Mutating a minibinder against a recombinase catalytic domain

The target is the catalytic domain of a resolvase/invertase-type recombinase from Gammaproteobacteria. The site is a largely helical surface, bordered by loops and a short stretch of strand. The binder has 67 residues and meets it with two helices.

Target sequence: MALIGYARVSTQEQDLEAQVAALERHGCEKMFSGKQSGNSLDNVKKLDDLLDYIREGDVVCVTKLDRLGRSLKGIMTAIDGIHSKGAALTTLDGVINSADDSPFGNA

Starting binder: QREEKLKEAREELKEALKIFKRWLKRYREAASSSPDSPEARRKMRRMSKYIIIMVKAMIRFLQKLFQ

Predicted starting complex, target first:
């Protein structure tokens, strides 16, 4: 079981760094982000890399749900892919939590 | 422009509903065929939470259309 961070931006590199920092503070041990390849962003390829990496029991963490895709279809496809691997999904803003909660998540 | 945005939104929702329907089918099949084990119960709970996640994603999409 591992906490896997996923970060995505459309415009601002500074926002990407903030996402990565928040996910690292949450305890993510592996990070998939656009900054892995310098200034060139390949969000579609990074999502595929994430889906190939995760296994049953892993938890995928994002700061907000819309980080999973640019469109509703993209977001739903990512959610379906994460579930198909037997992983859970949580957002740091607290809107989504499909894994067992932290001690404060249900309080 | 407004008409094109509404058409695109309708198509996006239509595709999302296809994914959601496939999810509901998988959930029903798992519920009816899964052996009763700790692992199976955990998987069913996770699937239930993912149904909620998908509903929330669609609601957030609709909310953005009216901004």
């Amino acid at each position: 079981m591992a906490l896997i961070g996923y970060a995505r931006v459309s415009t601002q590199e500074q926002d990407l760094e903030a996402q990565v920092a928040a996910l690292e503070r949450h305890g993510c041990e592996k990070m998939f982000s656009g900054k892995q390849s310098g200034n060139s962003l390949d969000n579609v390829k990074k999502l595929d890399d994430l889906l190939d990496y995760i296994r049953e029991g892993d938890v995928v963490c994002v700061t907000k749900l819309d980080r999973l895709g640019r469109s509703l279809k993209g977001i739903m496809t990512a959610i379906d892919g994460i579930h198909s691997k037997g992983a859970a999904l949580t957002t740091l803003d607290g809107v989504i939590n499909s894994a067992d909660d932290s001690p404060f998540g249900n309080a | 422009q407004r008409e094109e945005k509404l058409k695109e939104a309708r198509e996006e929702l239509k595709e999302a509903l296809k994914i959601f329907k496939r999810w509901l089918k998988r959930y029903r099949e798992a519920a009816s065929s899964s052996p009763d084990s700790p692992e199976a119960r955990r998987k069913m709970r996770r699937m239930s939470k993912y149904i909620i996640i998908m509903v929330k994603a669609m609601i957030r999409f609709l909310q953005k259309l009216f901004q």

At the outset, binder helix 1 runs past target L72, K73, M76, D80 and H83, while helix 2 also reaches target I79, L89, V95 and I96. Every structure and outcome here reflects a computer model's view of the interface, not a laboratory measurement. Each variant is built on the best design so far and compared with it, and its mutations carry forward only if it takes over.

1. Does R46Y with F61L compromise recognition of the target? Prediction: yes, recognition is compromised. On helix 2, R46 only grazes the target, around G86 and A87, while F61 rests against target L72. The variant cannot be placed reliably, so its contacts are unknown. A smaller leucine might cover L72 less well, but neither mutation is tested alone.

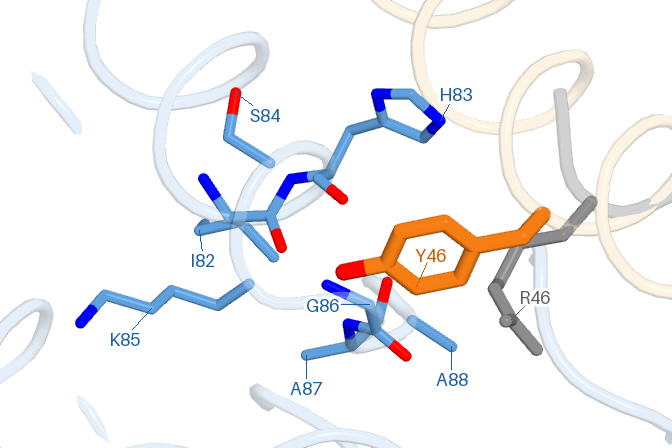
R46Y near target H83, G86 and A87, with the variant laid onto the earlier design's pose, the old side chain gray, the new one orange and target residues blue. In every panel, a dashed line is a polar contact in that particular model; the text counts only contacts that most of the models share.

2. Can you tell whether M47L damages the interface? Prediction: no, binding likely holds. M47, on helix 2, lies against target H83, which the shorter, branched leucine only brushes. Close packing from this position appears dispensable.

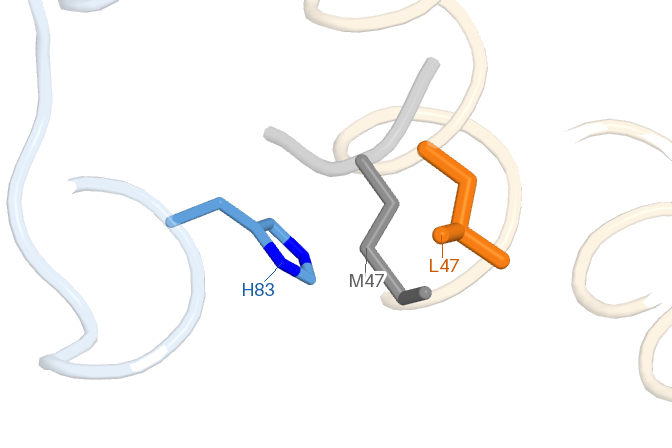
M47L beside target H83.

3. With K49Y, would the binder hold the target more firmly? Prediction: no, about as firmly as before. K49, on helix 2, touches target S98 and hydrogen-bonds to the A99 backbone. Tyrosine instead bonds to the backbone of target L89 and S98 and lies against I96, S98 and D101. However, binder Y50 loses its hold on target L89, so gains and losses may cancel.

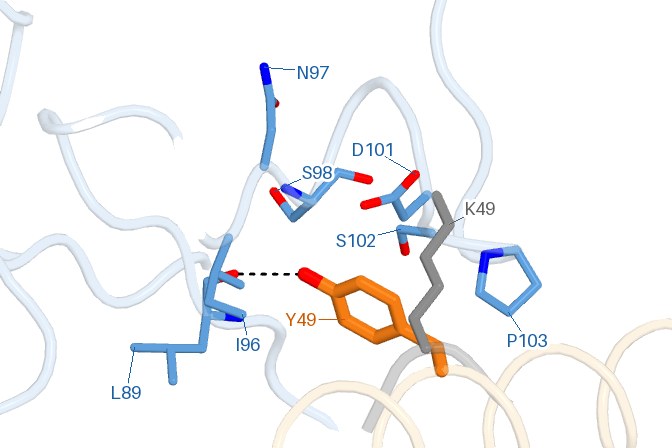
K49Y among target L89, I96, S98 and D101.

4. Is the W23Y variant a stronger binder? Prediction: yes, stronger. W23, on helix 1, hydrogen-bonds to target D80 and leans on target H83. Tyrosine keeps an aromatic ring against H83 and now hydrogen-bonds to that histidine instead. A smaller ring tipped with a hydroxyl may suit this polar patch better. W23Y enters the best design so far.

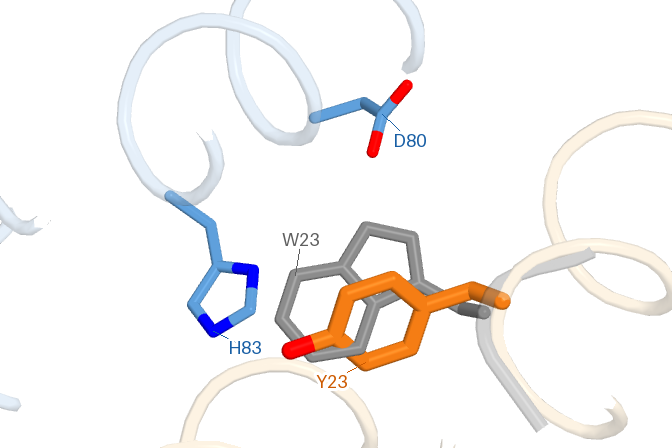
W23Y beside target D80 and H83.

5. Does A16Y compromise recognition? Prediction: yes, severely. A16, on helix 1, nestles against target L72 and M76. With tyrosine there, the model finds no trustworthy arrangement of the complex. The likely inference is that a space fitted to a methyl group cannot take a ring.

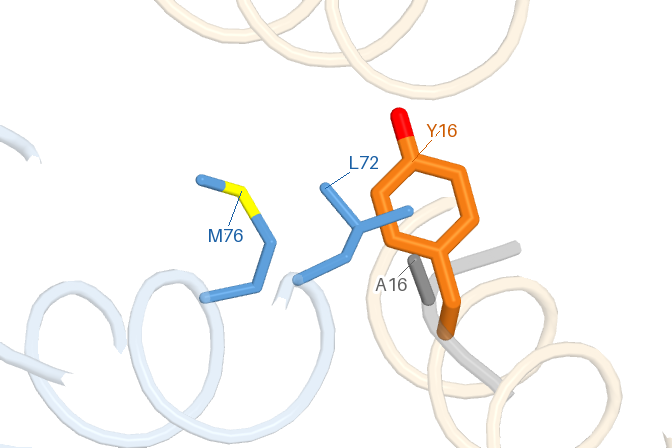
A16Y near target L72 and M76.

6. Would you say that R60Q damages the interface? Prediction: no, it likely benefits binding. R60, on helix 2, forms a salt bridge with target D93 and contacts V95, whereas neutral glutamine only skims target L65 and V95. Elsewhere, binder R46 gains a hydrogen bond to the target H83 backbone, and binder R22 loses its salt bridge to target D80. These contacts do not readily explain the gain. R60Q is carried forward.

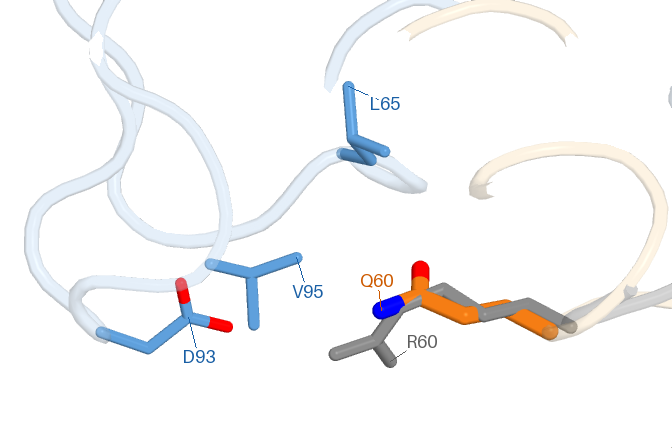
R60Q near target L65, D93 and V95.

7. Given F20K and R46G, would the binder grip more firmly? Prediction: no, far less firmly. On helix 1, both F20 and its lysine replacement hardly reach target M76. R46, on helix 2, now hydrogen-bonds to the backbone of target H83, G86 and A87, and glycine gives up those bonds. That loss is a plausible cause, but glycine also destabilizes helices, and trading phenylalanine for a charge could disturb the binder's own packing.

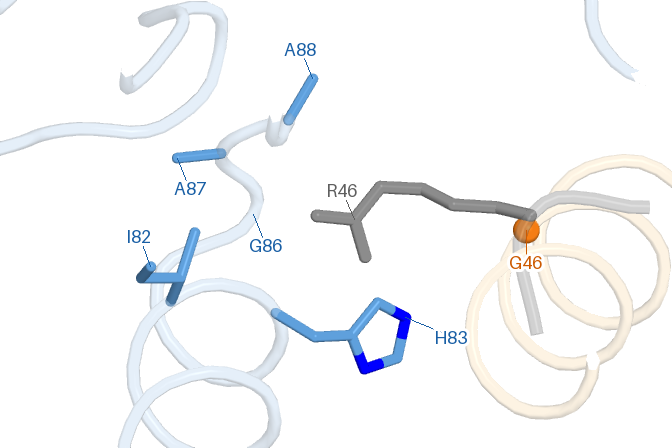
R46G near target H83, G86 and A87.

8. Is the variant with M47H and Y50Q a stronger binder? Prediction: no, it binds about as well. On helix 2, histidine turns the faint contact of M47 with target H83 into a hydrogen bond. Y50 lies against target I79 and H83 and bonds to the A87 backbone; glutamine stays against H83 and bonds to the I79 backbone instead. The new polar contacts may offset the missing ring.

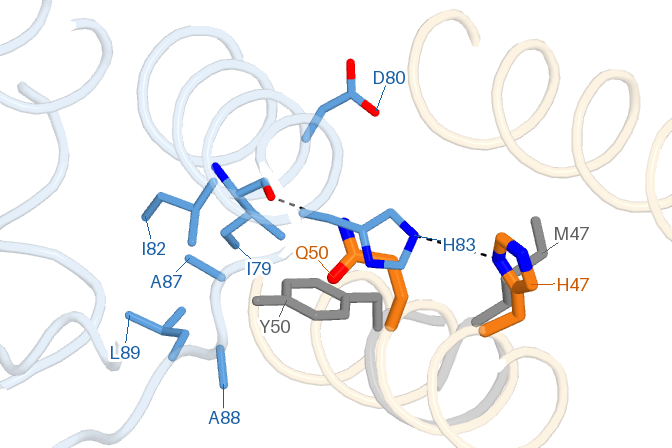
M47H and Y50Q near target I79, H83 and A87.

9. Does Y50T alone compromise recognition? Prediction: yes, recognition suffers. Threonine still touches target H83 but no longer reaches I79 or the A87 backbone. Binder Y23 also lets go of target H83, and binder R46 loses its bond to target A87. In this setting, the short side chain seems to loosen its neighbours with little in return.

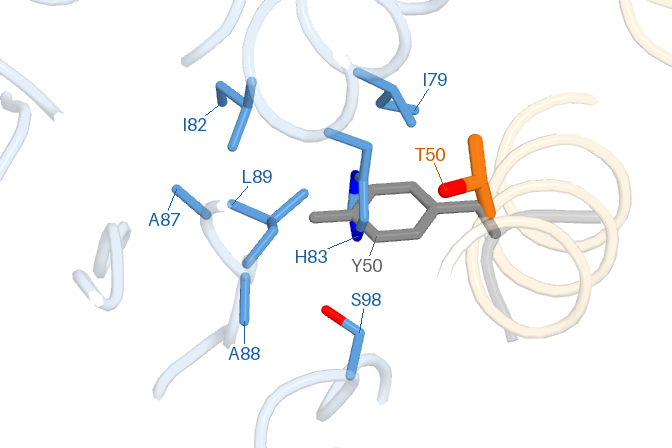
Y50T near target I79, H83 and A87.

10. Can you tell whether E12D with M47L damages the interface? Prediction: no, it likely benefits binding. E12, on helix 1, touches target S71 and hydrogen-bonds to the L72 backbone. The shorter aspartate keeps both, packs against L72 and also bonds to the K73 backbone, as a carboxylate capping the start of a helix would. L47, like the methionine, only grazes target H83. Around target D80, binder R22 and Y23 gain contacts while R26 and M54 lose theirs, and binder K49 eases off target S98. The earlier neutral result for M47L points toward D12, though on a different background. Both mutations are kept.

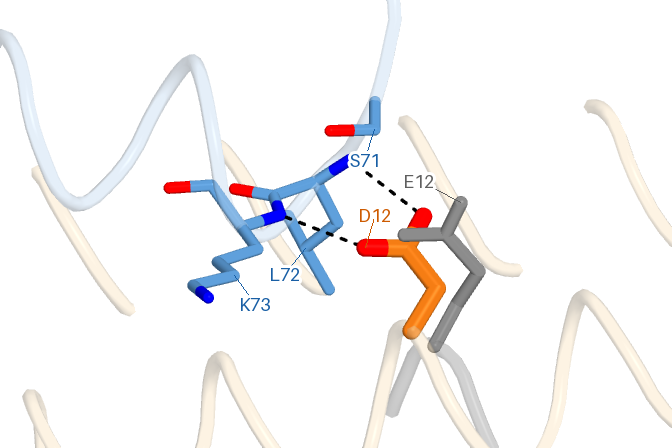
E12D beside target S71, L72 and K73.

11. With E3A and A40G, would the binder hold on more firmly? Prediction: no, about as firmly as before. Position 3 on helix 1 and position 40 on helix 2 make no lasting contact with the target before or after, which fits the unchanged outcome.

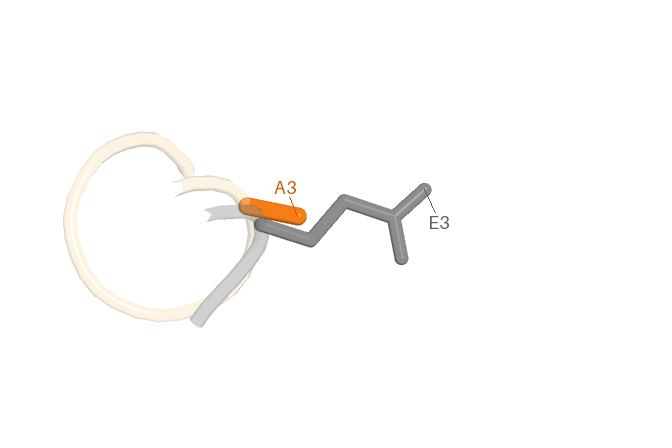
E3A, with no target residue close enough to draw.

12. Is the L13F variant a stronger binder? Prediction: no, it binds about as well. L13, on helix 1, scarcely reaches target L72, while the larger phenylalanine settles against it. Binder A16, M58 and F61 already cover that leucine, so more hydrophobic contact may add little.

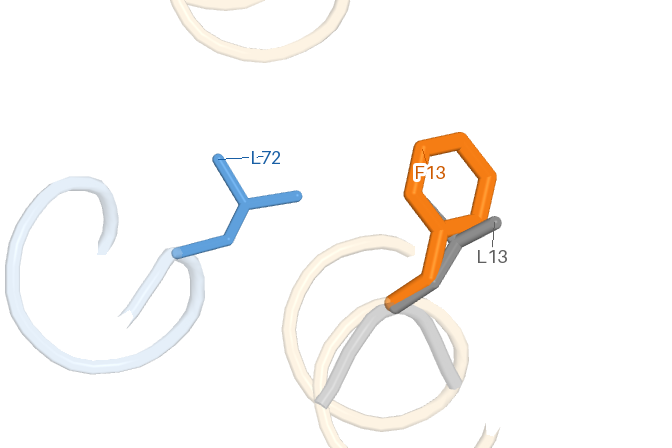
L13F beside target L72.

13. Does E15R compromise recognition? Prediction: no, recognition is unaffected. Glutamate and arginine at this helix 1 position both lie along target K73. Reversing the charge beside a lysine might seem costly, but the contact appears to depend on packing more than on charge.

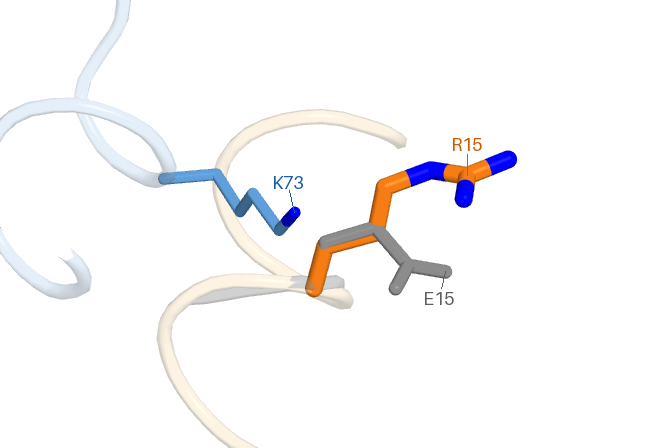
E15R beside target K73.

14. Would you say that K49E with Y50T damages the interface? Prediction: no, binding likely holds. On helix 2, glutamate drops the faint contacts of K49 with target S98 and D100. T50 again forfeits target I79 and A87, but this time hydrogen-bonds to H83, while binder Y23 loses its own bond to that histidine. Binder F20 and M54 gain packing on target M76 and D80, respectively. These gains may explain why threonine is tolerated here, although both the background and position 49 differ from variant 9.

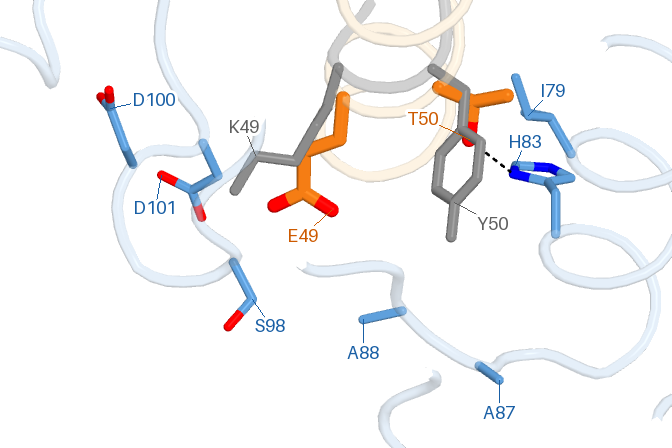
K49E and Y50T near target I79, H83, S98 and D100.

15. Given D12W and K64N, would the binder grip more firmly? Prediction: no, far less firmly. Bulky tryptophan has no carboxylate to offer the backbone of target L72 and K73. On helix 2, asparagine lacks the charge that pairs K64 with target D66. No dependable placement emerges for the variant, and either mutation, or both, could be responsible.

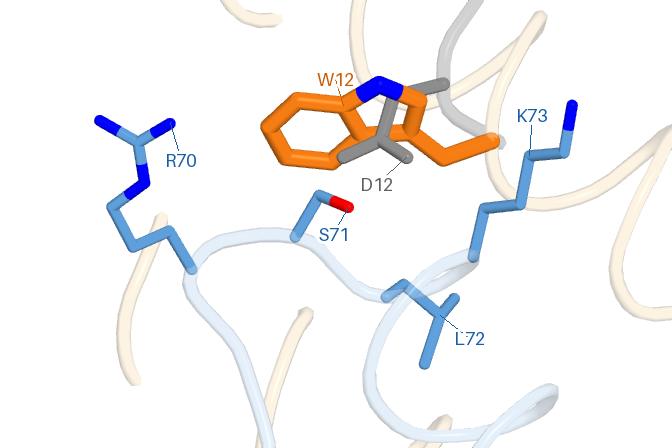
D12W near target S71, L72 and K73.

16. Is the Y23W variant a stronger binder? Prediction: no, it is much weaker. Y23 by now touches and hydrogen-bonds to both target D80 and H83. Tryptophan keeps everything except the bond to H83, and binder F20 and R26 even gain contacts with target M76 and D80, respectively. Together with variant 4, this suggests that the tyrosine's bond to H83 matters, though the contacts hardly account for so large a drop.

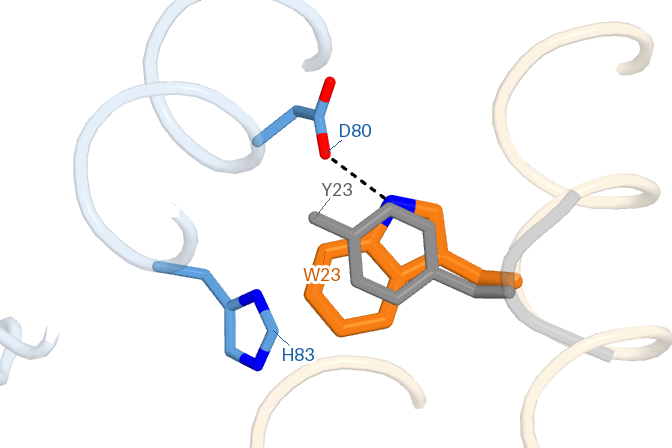
Y23W beside target D80 and H83.

17. Does K49E alone compromise recognition? Prediction: no, recognition is unaffected. A glancing contact with target S98 and D100 becomes an equally light one with target D101. Binder K64 also comes close to the like-charged target R67, at no evident cost. Position 49 seems peripheral enough to take either charge.

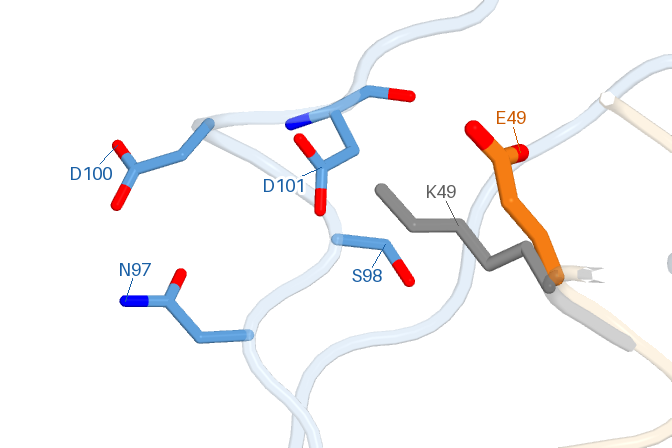
K49E near target S98, D100 and D101.

18. Can you tell whether K5E damages the interface? Prediction: no, binding likely holds. Neither lysine nor glutamate, early in helix 1, keeps in touch with the target, so the charge reversal has little there to disturb.

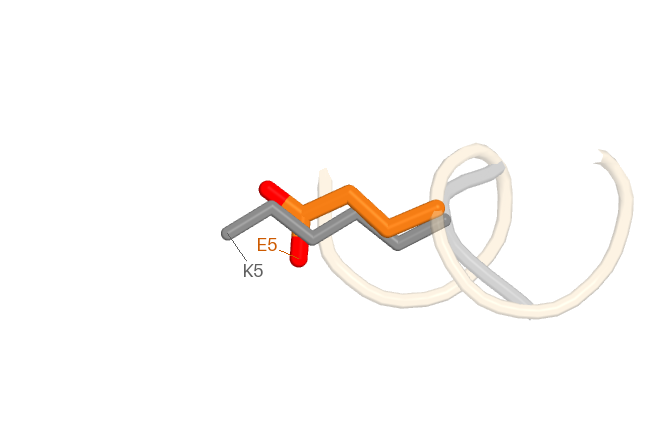
K5E, with no target residue close enough to draw.

19. With L13Y and Y23S, would the binder hold on more firmly? Prediction: no, less firmly. Y13 settles against target L72, much as phenylalanine does. Little S23 loses target H83 and only brushes D80. Binder F20 gains contact with target M76, and R26 and M54 with target D80, evidently without making up the difference. Losing Y23 is the likelier cause, but the mutations are not separated.

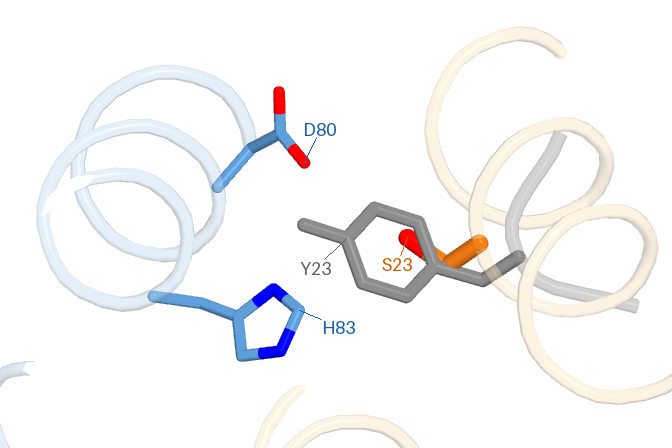
Y23S near target D80 and H83.

The best design overall is variant 10, which carries E12D, W23Y, M47L and R60Q and is predicted to bind far better than the starting design, with a confidently modelled interface.

Final binder: QREEKLKEAREDLKEALKIFKRYLKRYREAASSSPDSPEARRKMRRLSKYIIIMVKAMIQFLQKLFQ

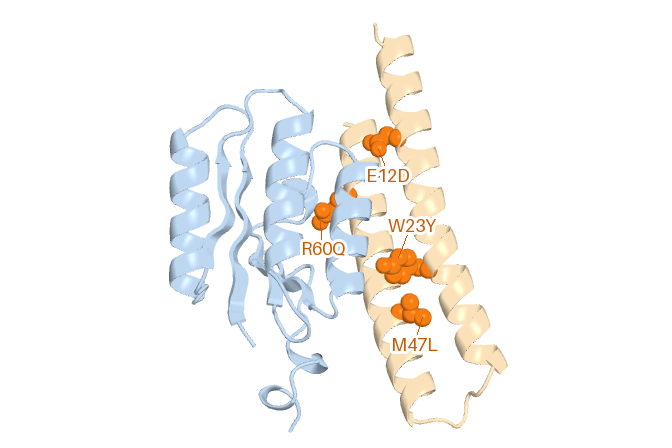
The whole final complex, with the target pale blue, the binder pale orange and the side chains that differ from the start as orange spheres.

What, then, does this target want? The predictions favor a hydrophobic centre, with binder A16, I19, M54, M58 and F61 over target L72, M76 and I79, and binder I53 against target I79, L89 and I96. Position 16 appears to need a small side chain; the others are supported mainly by their modelled contacts.

Around that centre, they favor well-placed polar groups: aspartate at 12 for the backbone of target L72 and K73, tyrosine at 23 for target D80 and H83, and arginine at 46 for the backbone of target H83 and A87. Y50 spans target I79, H83 and A87, and smaller residues there are tolerated only when new hydrogen bonds appear. Binder K56 bonds to the target V95 backbone, and R22 and K64 pair with target D80 and D66, yet glutamine is preferred at 60 despite a lost salt bridge.

Binder positions 3, 5, 13, 15, 40, 47 and 49 look permissive. The predictions argue against a bulky ring at 16 or replacing Y23 and, less certainly because those mutations come in pairs, against giving up D12, F20, R46, F61 or K64.